# Mutating a minibinder against a cyanobacterial EndoU domain

The target is a bacterial EndoU nuclease domain-containing protein from Cyanobacteriota.

Target sequence: MSLIALLQRRVIATPISANLPRRTSDSEFLDDLTNLWFTAHGFDHVFCGEPSDKNIGGLHYVGRYLDLQNRGLAGLLASSTSKAEIEPGAIYTLGVIMLVGDRQVQAPIKGYGYTLNAQDILELATQTYKNNPNSDTITKACLLNVTDDQKTFNTVFVAKNNGIRTFYPDATPDSEKTPKCKG

Starting binder: MSRRDFREYEREIFSILMQNPDFWDSAKNGKRERNALLQFLTAVQAVKKGMSLEEAGEEIKKALS

Folding the sequences together gives this model.
């Protein structure tokens, strides 16, 4: 069974929505994933990072942060400290500095799910979009409670422009303003 | 494999992908986003299968061609 077919099975385990139908072709499902992850620039935002003049958009995949740090292109912002949230091994928050060309940009706080690997983020966010699709220009945000490697924490999921905008762990979510995700 | 060892292994696999300029051109180019996703999924599969770094590098290179 191909990775694409296995991913579809794991993501679409129940009767599907019109926004992410069950496909009989790996190519069709890959097309659907591409649309979901790129129409709101979520792939770049979550997995790659979107640095700008004054901040760092996204950069929510710990593997990307660690790769940049190992190459000397990002690291701990000197004025901040790494802090374990909830419990050690669940979520860490830290200030991040990143080198972009000849300039430095920074974010005062980024949170990373220590146990969330690339496959976890991909599967969780895709399944959450299936269960919580947005419509047209309406941005939808909801809180997904995740248990990964026996660690339990909240994540923020955001859909925009009929696609995935962001997905990141948040130890102190604003649950009064942000509803729980379905599913 | 311990969780720390697995995360370092995954980081090493994804480092191969993320140091490749063609992946970045695909990921940020509006015409080749499907290729970037396929390359990313190839790296996910390499991790899942426990490929050696050499095997994973060859598979990611094939997905970039």
């Amino acid at each position: 069974m191909s990775l694409i077919a296995l991913l579809q099975r794991r993501v679409i385990a129940t009767p599907i929505s019109a926004n992410l139908p069950r496909r009989t072709s790996d190519s069709e499902f890959l097309d659907d994933l591409t649309n979901l992850w790129f129409t709101a620039h979520g792939f770049d935002h979550v997995f790659c990072g979107e640095p700008s003049d004054k901040n760092i958009g996204g950069l929510h995949y710990v593997g990307r942060y660690l790769d940049l740090q190992n190459r000397g292109l990002a690291g701990l912002l000197a004025s901040s400290t790494s802090k374990a949230e909830i419990e050690p091994g669940a979520i860490y928050t830290l200030g991040v500095i990143m080198l972009v060309g000849d300039r430095q940009v920074q974010a005062p706080i980024k949170g990373y799910g220590y146990t969330l690997n690339a496959q976890d983020i991909l599967e969780l966010a895709t399944q959450t979009y299936k269960n919580n699709p947005n419509s047209d220009t309406i941005t939808k945000a909801c809180l997904l409670n995740v248990t990964d490697d026996q660690k339990t924490f909240n994540t923020v999921f955001v859909a925009k422009n009929n696609g995935i905008r962001t997905f990141y762990p948040d130890a102190t979510p604003d649950s009064e303003k942000t509803p729980k995700c379905k599913g | 494999m311990s969780r720390r060892d697995f995360r370092e292994y995954e980081r090493e696999i994804f480092s191969i992908l993320m140091q490749n300029p063609d992946f970045w051109d695909s990921a940020k180019n509006g015409k080749r986003e499907r290729n970037a996703l396929l390359q990313f999924l190839t790296a996910v599969q390499a991790v899942k299968k426990g490929m050696s770094l050499e095997e994973a590098g060859e598979e990611i290179k094939k997905a970039l061609s």

All structures and outcomes here are model predictions, and none comes from an experiment.

## Helix 1 and the target's Y61, Y114 and D149

With R7H in place, the binder's predicted hold stays about the same. Binder R7 packs against target L66 and Y114 and hydrogen-bonds to Y114. The shorter histidine loses L66 but still lies against Y114, bonding to its backbone, which may be enough. The starting design remains the parent sequence.

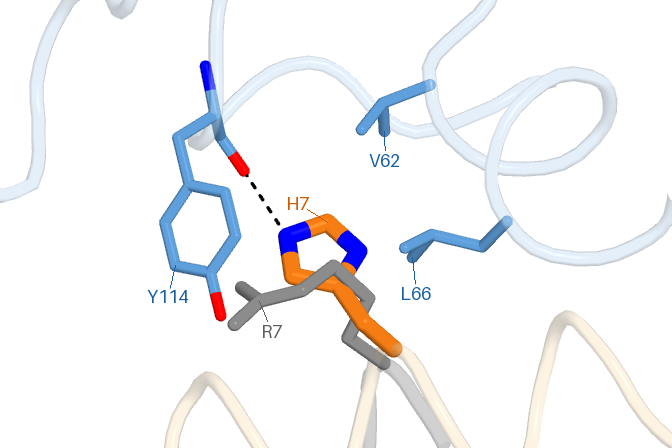
R7H near target V62, L66 and Y114, with the old side chain gray, the new one orange and target residues blue. These views use one predicted model apiece and draw its polar contacts as dashes; some don't hold up in repeat predictions, and the text doesn't count them.

If R3H and L41K are applied together, predicted binding drops sharply. In the parent sequence, R3 forms a salt bridge with target D149, and L41, on helix 2, rests against target L3. The mutant cannot be placed confidently. A lost charge pair or a lysine on a greasy surface could be responsible.

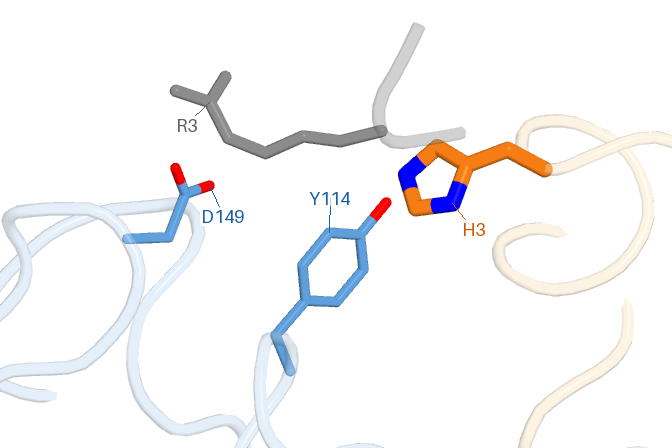
R3H, overlaid on the parent's pose, with target Y114 and D149.

F14L is expected to weaken binding greatly. The binder's phenylalanine packs against target Y61 and A118, whereas leucine finds no lasting contact. The binder shifts, and its S15 loses a hydrogen bond to target D67. The broad ring probably helps seat the whole helix.

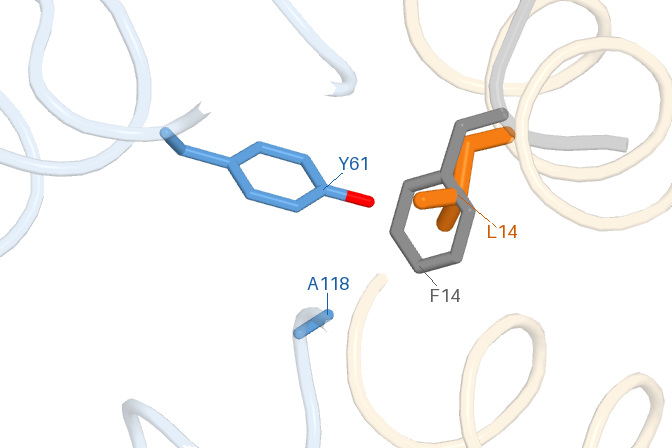
F14L with target Y61 and A118.

With R4E, the modelled hold tightens. Neither side chain touches the target consistently, so contacts do not explain the gain, though reversing a charge in this arginine-rich stretch might help indirectly. This mutant becomes the parent sequence.

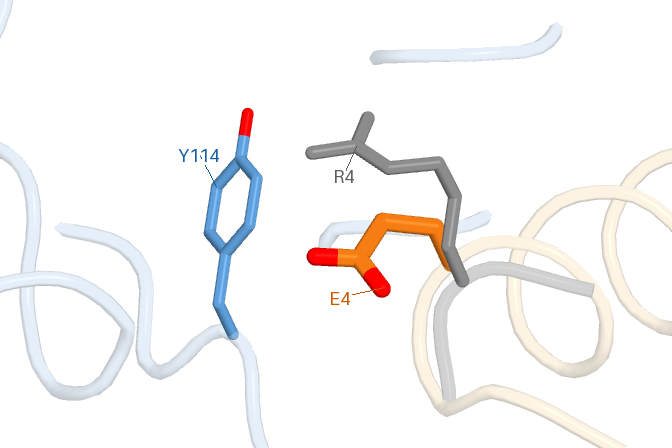
R4E with target Y114.

## Helix 2 and the hydrophobic patch

If R7T and F40Y go in together, predicted binding falls steeply, and no reliable pose emerges. Binder R7 had contacted target L66 and Y114, while F40 sat against target F43, F47 and A118. Threonine may be too short, or tyrosine's hydroxyl may suit that nonpolar site poorly; this mutant cannot tell us which.

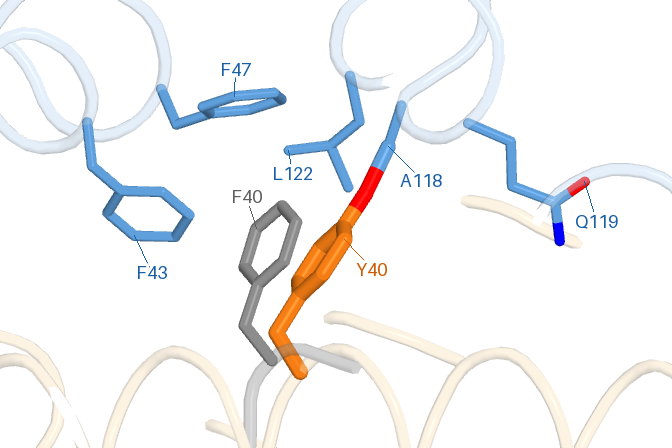
F40Y with target F43, F47, A118, Q119 and L122.

L37Y with L41M is expected to weaken binding severely. Binder L37 nestles among target L30, L33, T34 and F43, while L41 only grazes the target in the current parent sequence. The mutant has no dependable pose. Crowding by tyrosine is plausible, but methionine's part is not separated out.

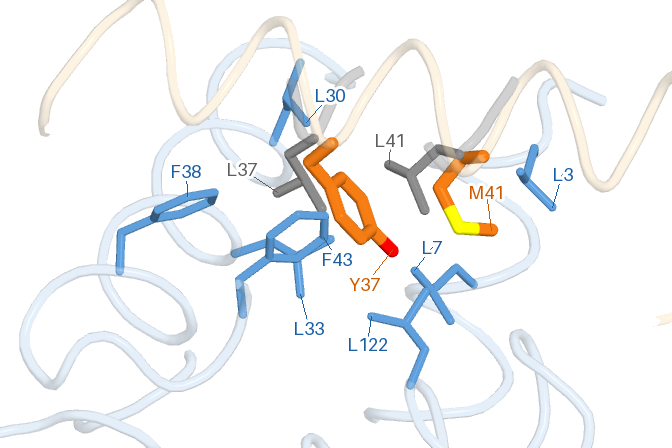
L37Y and L41M, overlaid on the parent's pose, with target L3, L7, L30, L33, F38, F43 and L122.

## Helix 1 along the target's Y61 to R71 stretch

With Q19S present, the predicted hold loosens. The binder's glutamine lies against target R71, which serine hardly reaches. Binder S15 gains hydrogen bonding to R71, but binder F23 loses target C48 and binder R7 loses its bond to the target's Y114 backbone. Side-chain length seems useful at 19.

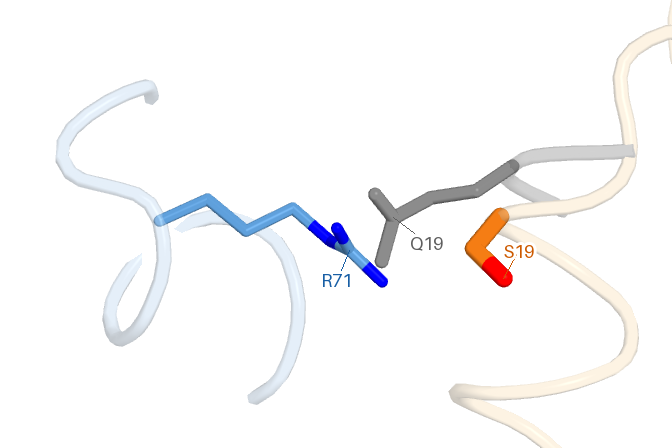
Q19S with target R71.

If E10Q and L41P are combined, computed binding goes far down, leaving no confident placement. Binder E10 hydrogen-bonds to target Y61 and the backbone of A118. Glutamine removes its charge, while proline at the lightly contacting position 41 could distort helix 2. Either might be to blame.

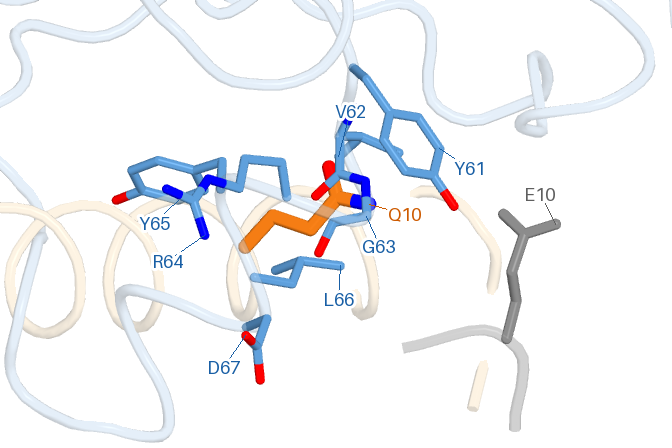
E10Q, overlaid on the parent's pose, with target Y61, V62, G63, R64, Y65, L66 and D67.

E10V is expected to weaken binding drastically, and here one mutation is enough to lose the pose. Valine's side chain cannot make the glutamate's hydrogen bonds and is too short to copy its packing on target Y61 and N117. This suggests that E10 is a polar anchor.

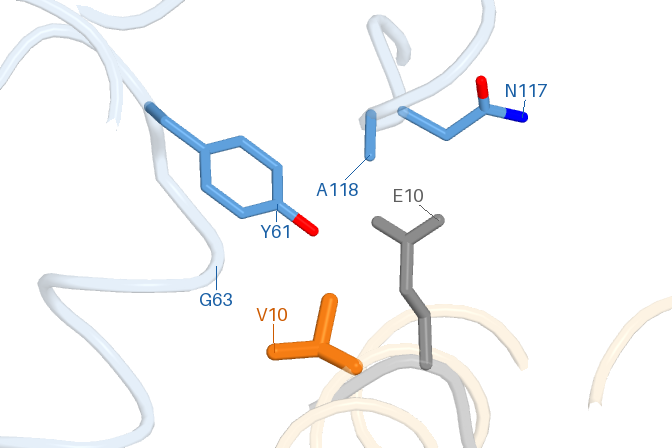
E10V with target Y61, G63, N117 and A118.

With M18Y and K48R together, the modelled hold tightens. Binder M18 packs only on target R64. Tyrosine keeps that contact, adds target Y61 and D67, and hydrogen-bonds to the target's F47 backbone. On helix 2, K48 sat near the like-charged target R10, whereas arginine brushes target Q119 and E123. The tyrosine's ring and hydroxyl offer the more obvious explanation, but neither mutation is tested alone. Both join the parent sequence.

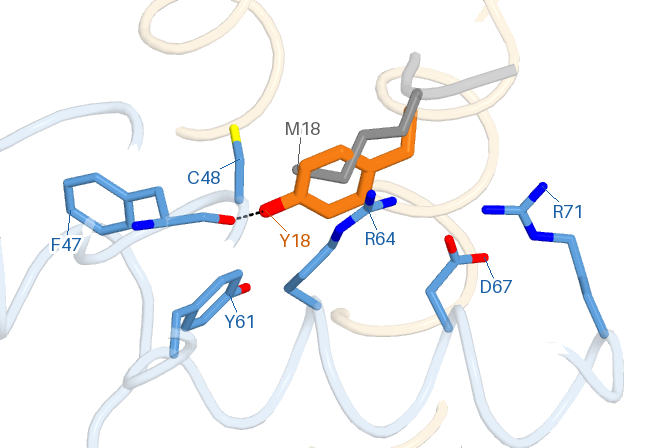
M18Y with target F47, C48, Y61, R64, D67 and R71.

## Helix 2 beside the target's L30

If R34Q is applied, predicted binding stays roughly flat. Binder R34 hydrogen-bonds to target S27, packs on L30 and forms a salt bridge with D31. Glutamine gives up S27 but keeps L30, touches target T34 and hydrogen-bonds to D31, so a neutral donor apparently suffices. The parent sequence keeps R34.

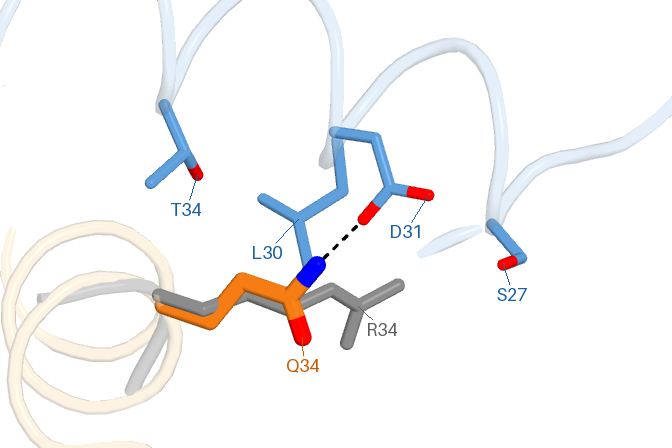
R34Q with target S27, L30, D31 and T34.

L37E is expected to weaken binding dramatically, and the binder no longer docks convincingly. The leucine fitted among target L30, L33, T34 and F43, where a carboxylate would probably have to shed water without finding a partner. Together with the L37Y double mutant, this points to a compact hydrophobic residue here.

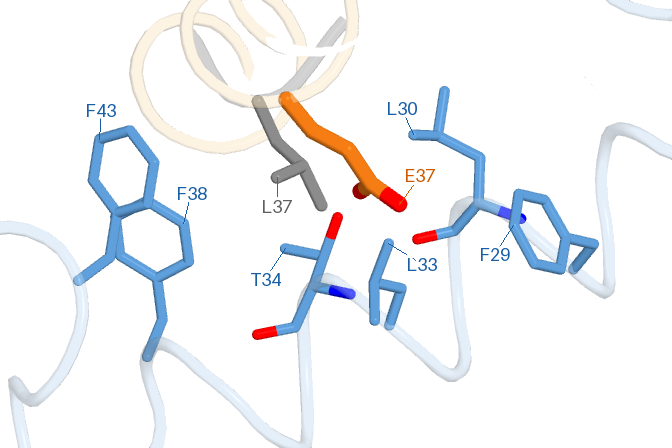
L37E, overlaid on the parent's pose, with target F29, L30, L33, T34, F38 and F43.

## The loop and the interface edges

With Y18M and Q19S, the predicted hold loosens. Methionine retains only target R64 from the tyrosine's contacts, and serine again scarcely reaches target R71. Since Q19S alone already scores as a loss, this mutant does not establish what Y18 contributes.

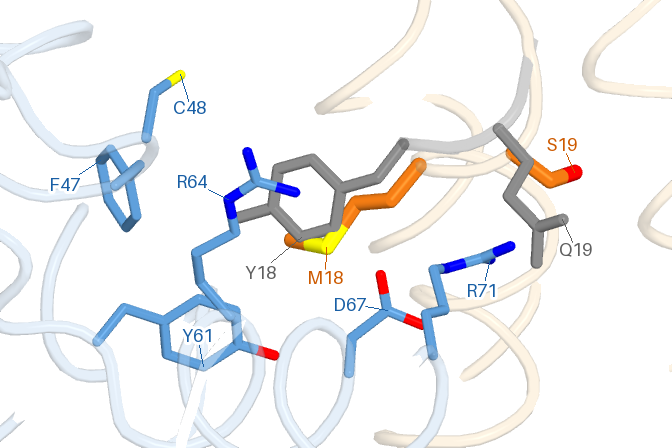
Y18M and Q19S with target F47, C48, Y61, R64, D67 and R71.

If R48E is applied, computed binding goes down. The binder's arginine skims target Q119 and E123, and glutamate skims target N117 and Q119. Such light contacts explain little, although a negative charge may be unwelcome near E123.

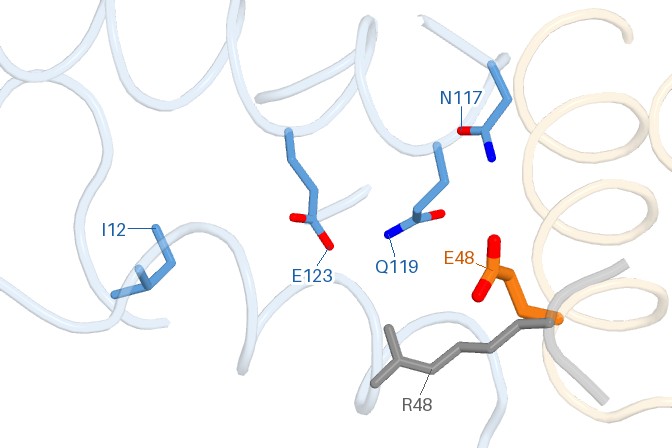
R48E with target I12, N117, Q119 and E123.

F23Q with R48K is expected to weaken binding heavily. F23, in the binder's loop, packs on target F43 and C48, while glutamine makes no persistent contact. Neighbouring binder W24 trades target R64 for F43. Position 48 touches only lightly with either residue, so the lost ring is the likelier cause, though it is not isolated.

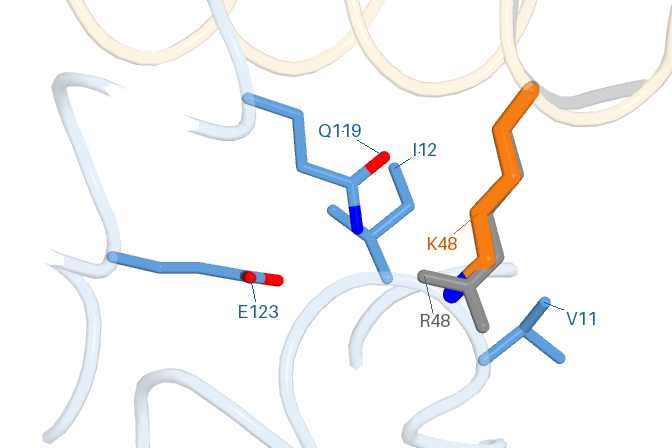
R48K with target V11, I12, Q119 and E123.

With R3N, the modelled hold is about unchanged. Binder R3 packs on target T115 and pairs with D149, but also sits near the positive target K151. Asparagine hydrogen-bonds to D149 without that repulsion, perhaps an even trade. The salt bridge looks dispensable, and the parent sequence keeps R3.

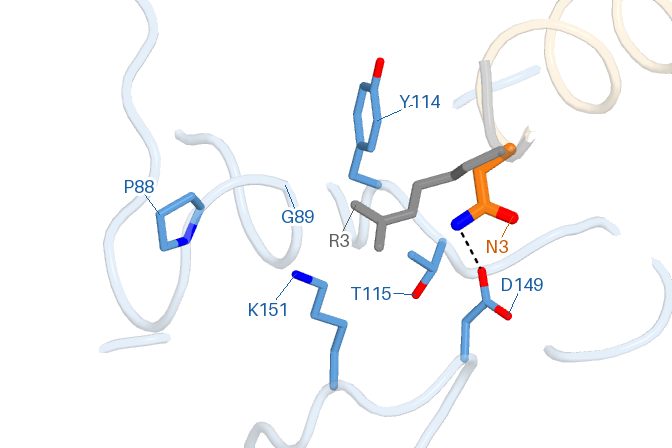
R3N with target P88, G89, Y114, T115, D149 and K151.

## What this target wants

The best design overall carries R4E, M18Y and K48R. It is predicted to bind far better than the start, with a confidently modelled interface.

Final binder: MSREDFREYEREIFSILYQNPDFWDSAKNGKRERNALLQFLTAVQAVRKGMSLEEAGEEIKKALS

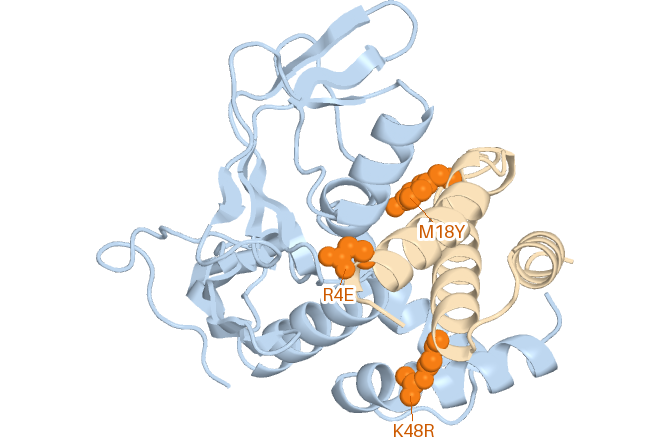
The final complex, with the target pale blue, the binder pale orange and side chains that differ from the start as orange spheres.

The predictions favor three clear anchors on the binder: glutamate at 10 to hydrogen-bond with target Y61 and the A118 backbone, an aromatic ring at 14 against target Y61 and A118, and leucine at 37 among target L30, L33 and F43. Binder F23 and F40 cover the hydrophobic surface around target F43, and Y18 reaches the target's F47 backbone, though the evidence for these comes from double mutants.

Toward the edges, the models prefer glutamine over serine at binder position 19, arginine over glutamate at 48, and glutamate over arginine at 4. Binder positions 3, 7 and 34 each accept a shorter polar residue that still hydrogen-bonds, to target D149, Y114 and D31 respectively.

Above all, the predictions argue against removing the polar group at 10, shrinking the ring at 14, or putting a charge into the hydrophobic patch at 37.